# A helical minibinder on the surface of YjaB

The binder covers a surface formed by two helical stretches and nearby loops of YjaB, a putative N-acetyltransferase from Alphaproteobacteria. Small and hydrophobic residues mingle there with acidic side chains. All structures and binding effects described here are inferred by computation, not observed.

Target sequence: MTLTLRAATPLDAGAVGAILHGFNRDTVWMPKLYSEAETISFAGVMIDRGWVRVAERETVIGFIARDGAEICSLYLSPDAQGQGIGVQLLEEAKAQSSVLELWAFEANEDARRFYIREGFQEVARSDGARNEEGLPDVRLRWQRGVAA

Starting minibinder, 70 residues: NEMKAYLTKEKLTNEDAQKILAYLIKKFEQSGSRFKDILLNFLKEKFEGKQPTDEEKELLRKLLKALLAE

In silico complex, binder last:
Amino acid sequence: MTLTLRAATPLDAGAVGAILHGFNRDTVWMPKLYSEAETISFAGVMIDRGWVRVAERETVIGFIARDGAEICSLYLSPDAQGQGIGVQLLEEAKAQSSVLELWAFEANEDARRFYIREGFQEVARSDGARNEEGLPDVRLRWQRGVAA
Amino acid sequence: NEMKAYLTKEKLTNEDAQKILAYLIKKFEQSGSRFKDILLNFLKEKFEGKQPTDEEKELLRKLLKALLAE
Repeated sequence: MTLTLRAATPLDAGAVGAILHGFNRDTVWMPKLYSEAETISFAGVMIDRGWVRVAERETVIGFIARDGAEICSLYLSPDAQGQGIGVQLLEEAKAQSSVLELWAFEANEDARRFYIREGFQEVARSDGARNEEGLPDVRLRWQRGVAA
Repeated sequence: NEMKAYLTKEKLTNEDAQKILAYLIKKFEQSGSRFKDILLNFLKEKFEGKQPTDEEKELLRKLLKALLAE
């Protein structure tokens, strides 16, 4: 099946929100702060801001939300993981920005390994006092032309 | 009730969309969410008093479906 990367439209807010909500619901260390309706509405906010690209086969199976250099979210549905789809979403972002940065929760070891493998470097840590989840996180940065 | 009927109605009119929007705004206003002001501002700026596209109407239906499933 052919993978398509494209800009999200308002119709995609349900799928984008469901992917994000599914991660939050199914991840044991993640506090359950928001309902699915709230998460879908926030996906609508991100799409309206022009931040969201989706990965689509028969359905939307992943997305990246980015505000310039800031990666706000990157998630795949469970069945889409481990297939290089996250790399493809991230490579589009690298083509459009010379710097990319994000916060990743310290407990999210899979995400941290993914970003390190993709050339990001840890540049800061936080104890989580300023995020809504109250969880420690790390700041990751990628720069074009700079070896990790 | 009327909101549940909107989940299965084949085509939502502009009036249907405004009724769904009012319901969502009321429910988010009653919510304890720290996102509340961001979400309410989005719904109002995007939809209030406007003629939504068919895609935007389907967003409203999906939000309603998620809310009613809770």

Each trial changes the incumbent, the best binder so far, which is replaced only when a variant ranks above it.

## Binder helices 3 and 4 and the loop before them

Trial 1 changes R to I at position 34, and predicted affinity is essentially unaltered. This loop arginine only grazes target Y34 and E132, so it may have little to lose, though the isoleucine cannot be placed reliably.

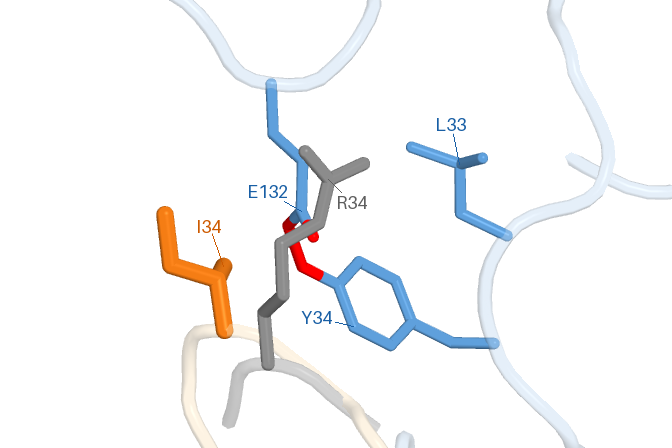
R to I at position 34 beside target L33, Y34 and E132, with the old side chain gray, the new one orange and target residues blue. These views use one predicted model apiece and draw its polar contacts as dashes; the text follows the consensus of the predictions, so the two can differ.

Trial 2 evaluates E to L at position 58, and the variant is modelled to bind about as strongly as the incumbent. The helix 4 glutamate has only marginal contact with target L11, and the leucine's placement is uncertain.

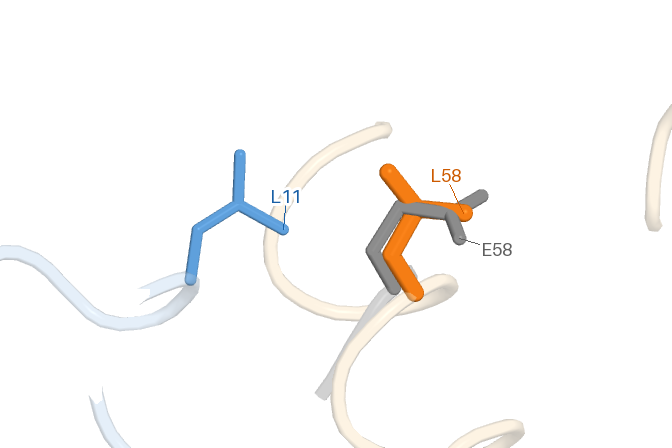
E to L at position 58, with target L11.

Trial 3 sets F to W at position 35 against the incumbent, and computed binding is indistinguishable. On helix 3, phenylalanine rests against target Y34. Tryptophan keeps that contact, adds a hydrogen bond to it and reaches target E38 and F42, all without evident benefit.

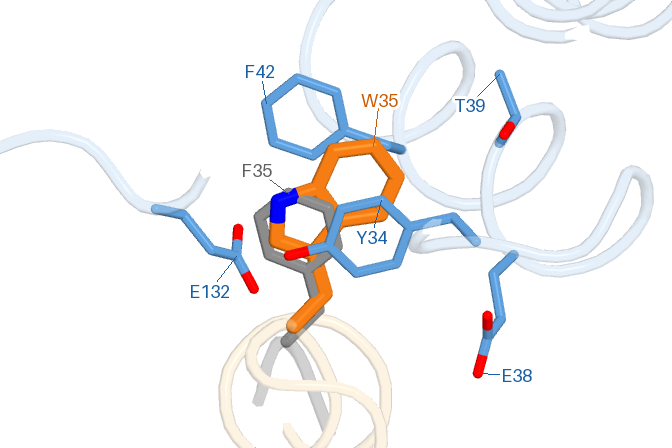
F to W at position 35, with target Y34, E38 and F42.

In trial 4, L to P at position 67 makes predicted binding worse. Leucine lies against target A37, while the variant has no dependable pose. Proline lacks a backbone amide hydrogen and plausibly distorts the end of helix 4.

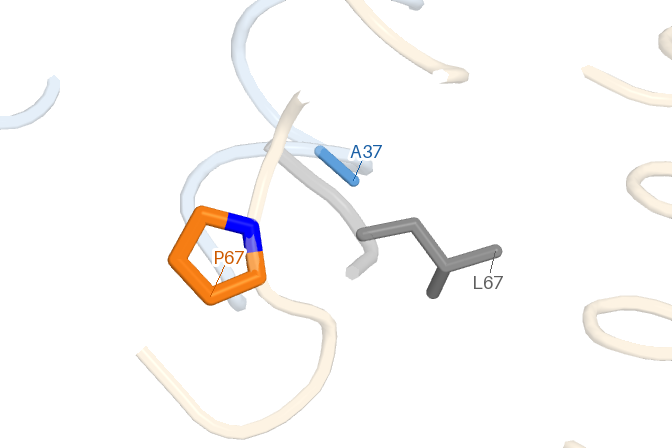
L to P at position 67, overlaid on the earlier pose beside target A37.

The trial 5 mutant, with F to Y at position 35 and K to I at position 46, should bind less avidly than the incumbent. Isoleucine cannot replace the lysine's salt bridge to target D48, and tyrosine adds a hydroxyl to the ring that meets target Y34. With the pose uncertain and the changes paired, neither can be singled out.

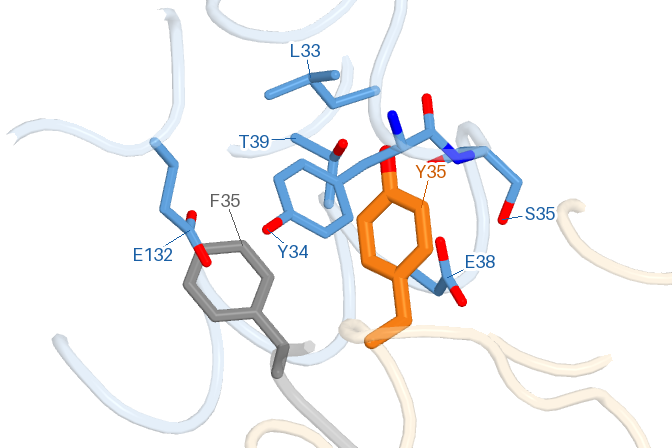
F to Y at position 35, overlaid on the earlier pose near target Y34 and E38.

Trial 6 changes F to I at position 35, and predicted affinity is greatly improved. Isoleucine retains target Y34 and also meets target F42. A compact, branched side chain may fit more easily here, but tryptophan reaches both residues too, so contacts alone do not explain the gain. This variant becomes the incumbent.

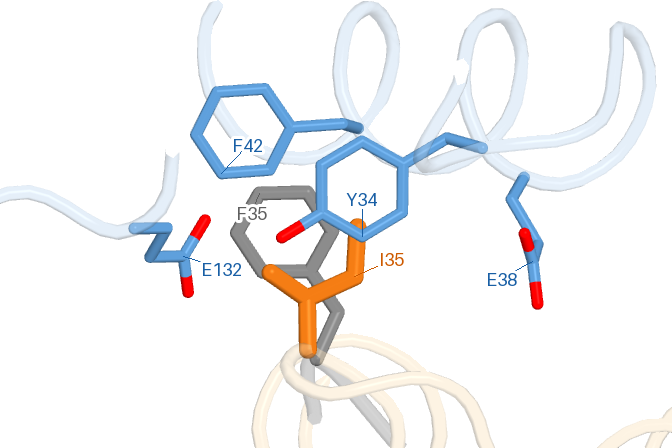
F to I at position 35, with target Y34, E38 and F42.

Trial 7 evaluates L to F at position 59, and this binder is predicted to bind far more strongly. From helix 4, leucine contacts only target A13, whereas phenylalanine spans target P10, A13, I40, S41 and G44. The small alanine and glycine probably leave a hollow where a broad ring can bridge both target helices. The change is carried forward.

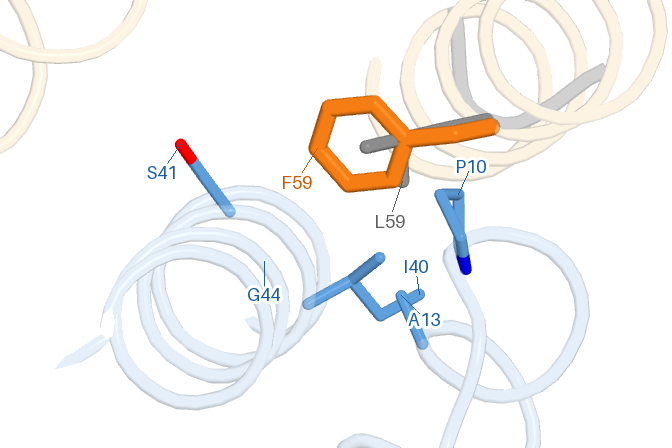
L to F at position 59, with target P10, A13, I40, S41 and G44.

## The polar rim

Trial 8 sets S to H at position 33 against the incumbent, and modelled binding is far inferior. The loop serine hydrogen-bonds to target E38. Histidine does too, while leaning on target Y34 and E38 and bonding to the backbone of target L33. However, binder R34 loses its hydrogen bond to the target E132 backbone, and binder I38 leaves target F42. The larger ring may displace its neighbours.

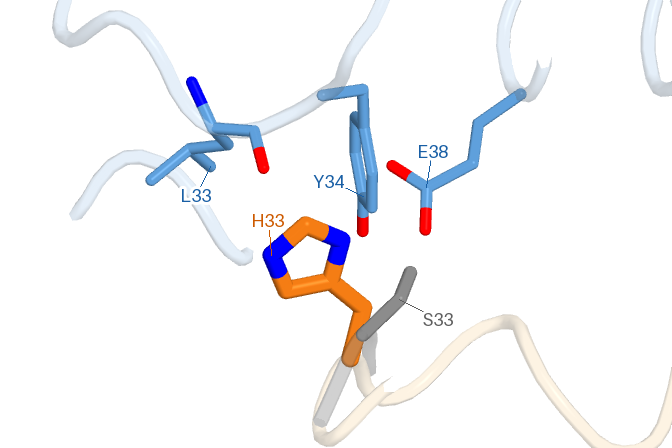
S to H at position 33, with target L33, Y34 and E38.

In trial 9, E to N at position 70 worsens expected binding. The terminal glutamate hydrogen-bonds to target S35 and the backbone of target A37, but the shorter, neutral asparagine merely brushes S35, probably loosening this end. Binder R34 also trades its backbone hydrogen bond with target E132 for a salt bridge.

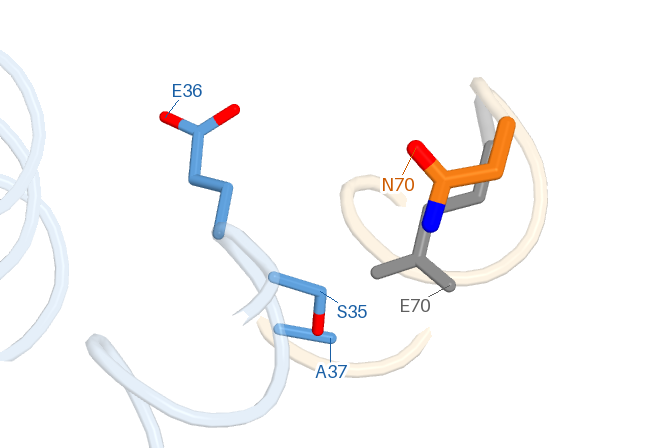
E to N at position 70, with target S35, E36 and A37.

The trial 10 mutant, E to L at position 55, should bind less avidly. The helix 4 glutamate lies along target P10 and L11, and leucine keeps only L11. Binder I38 also loses target F42, and binder F59 loses target I40. Fit seems to matter more here than hydrophobicity.

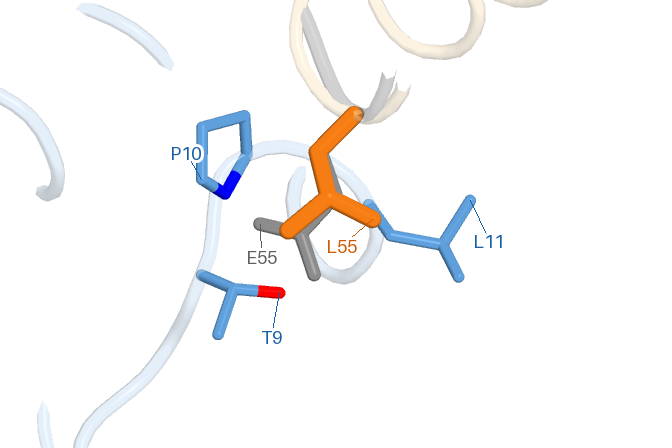
E to L at position 55, with target T9, P10 and L11.

## Binder helix 3 and its flanking loops

Trial 11 changes F to A at position 42, and predicted affinity is severely compromised. The binder's ring covers target G44, V45 and D48, while alanine scarcely reaches V45. Binder F28 and I38 lose contacts too, suggesting that the ring both buries surface and seats the surrounding interface.

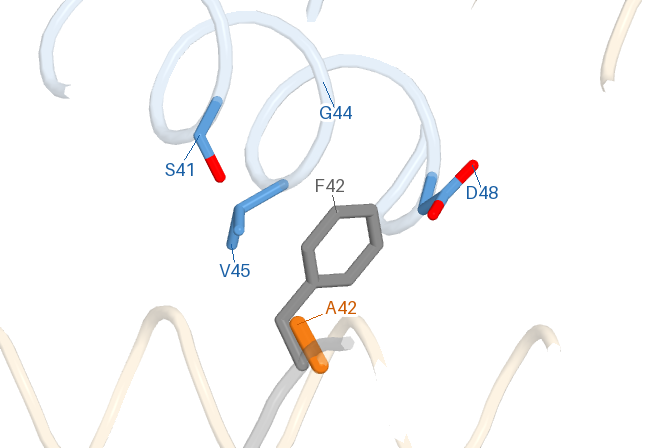
F to A at position 42, with target G44, V45 and D48.

Trial 12 evaluates S to H at position 33 with L to M at position 43, and the pair is computed to bind more weakly. Histidine repeats its trial 8 contacts, and binder R34 again loses its bond to target E132. Either residue at position 43 just skims target S41. The penalty is smaller than with histidine alone, so methionine may compensate, though its contacts do not show how.

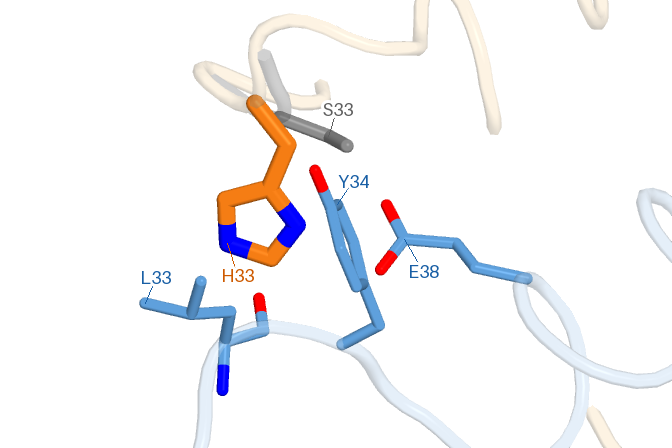
S to H at position 33, with target L33, Y34 and E38.

Trial 13 sets R to I at position 34 and F to G at position 42 against the incumbent, and predicted binding is far inferior. The arginine that engages target E132 and the ring over target G44, V45 and D48 are both gone, and no reliable pose emerges. Trial 11 makes the missing ring a likely cause, although this pairing does not isolate it.

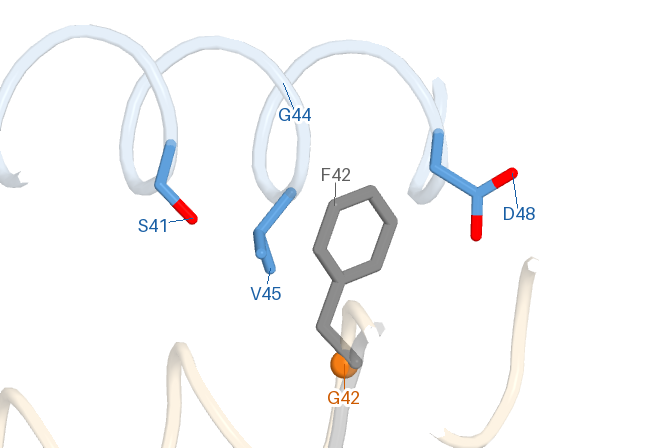
F to G at position 42, with target G44, V45 and D48.

In trial 14, E to L at position 48 makes no appreciable difference to modelled binding. Neither loop residue holds a lasting target contact. Hydrogen bonds from binder S31 to target E38 and from binder E70 to the target A37 backbone disappear without apparent cost.

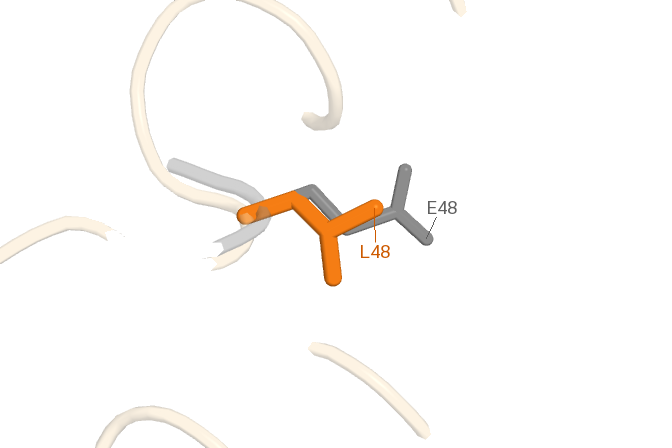
E to L at position 48, with no target residue near enough to draw.

## Across the binder's helices

The trial 15 mutant, L to I at position 24, should bind more avidly, and it becomes the incumbent. Neither side chain on helix 2 steadily touches the target, and binder E70 loses its bond to the target A37 backbone. The contacts do not explain the gain, which might arise from packing within the binder.

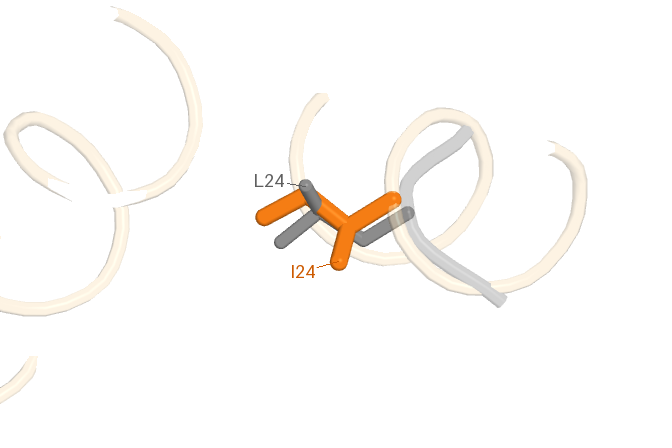
L to I at position 24, with no target residue near enough to draw.

Trial 16 changes I to W at position 35 and K to V at position 62, and predicted affinity is about unaltered. Isoleucine here contacts only target Y34, while tryptophan hydrogen-bonds to it and extends over target E38, T39 and F42. Valine settles against target I40, which lysine only grazes, and binder S33 loses its bond to target E38. Given trials 3 and 6, opposing effects may cancel. Neither change is kept.

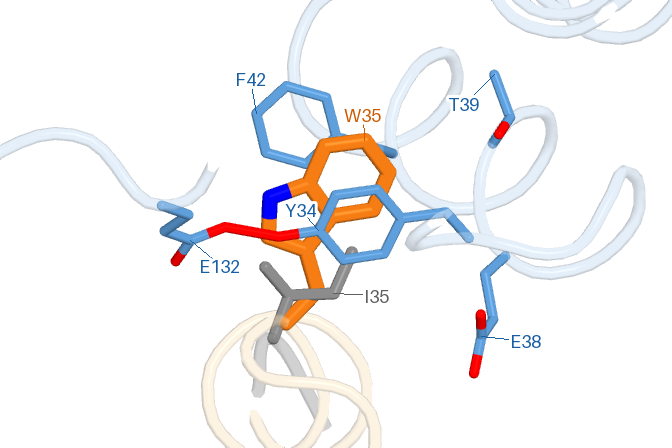
I to W at position 35, with target Y34, E38, T39 and F42.

Trial 17 evaluates K to A at position 62 with L to V at position 63, and this binder is predicted to bind more strongly. Alanine, like lysine, skims target G14 and I40, while valine keeps target I40 and S41 but gives up A37. Binder S33, E55 and A66 gain contact with target Y34, T9 and E36, respectively. Smaller side chains may let helix 4 settle closer, though neither change can be credited alone. Both are kept.

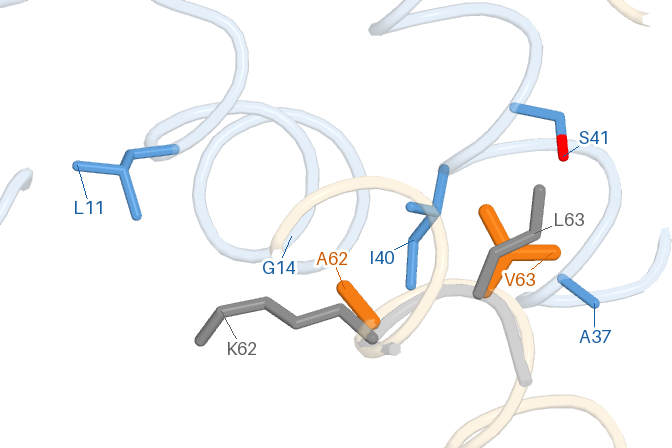
K to A at position 62 and L to V at position 63, with target G14, A37, I40 and S41.

## The whole interface

The best design is the trial 17 variant, carrying I24, I35, F59, A62 and V63. It is predicted to bind far better than the start, with a confidently modelled interface.

Final sequence: NEMKAYLTKEKLTNEDAQKILAYIIKKFEQSGSRIKDILLNFLKEKFEGKQPTDEEKEFLRAVLKALLAE

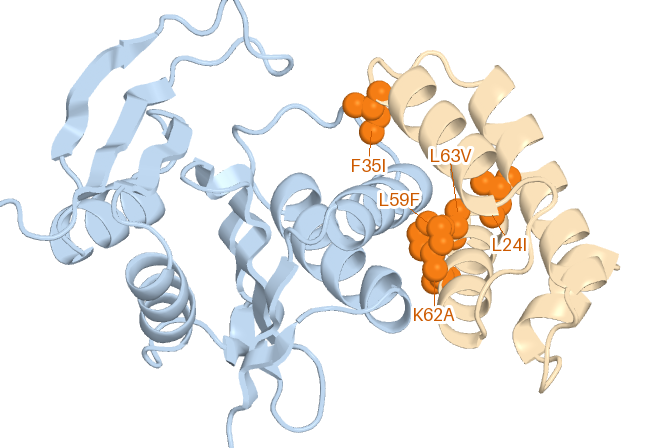
The final complex, with the target pale blue, the binder pale orange and side chains that differ from the start as orange spheres.

The predictions favor aromatic rings at binder positions 42 and 59, one covering target G44, V45 and D48, the other bridging the target helices around A13 and I40. They favor compact isoleucine at position 35 beside target Y34, isoleucine at position 24 away from the interface, and a small pair at positions 62 and 63. Binder F28, L39 and L67 complete the hydrophobic face, and binder K46 pairs with target D48.

At the rim, the models prefer a small serine at binder position 33 and glutamates at 55 and 70. They disfavor stripping the ring from position 42, putting histidine at 33 or introducing proline at 67. Extra contacts alone, as tryptophan at 35 shows, do not ensure stronger predicted binding.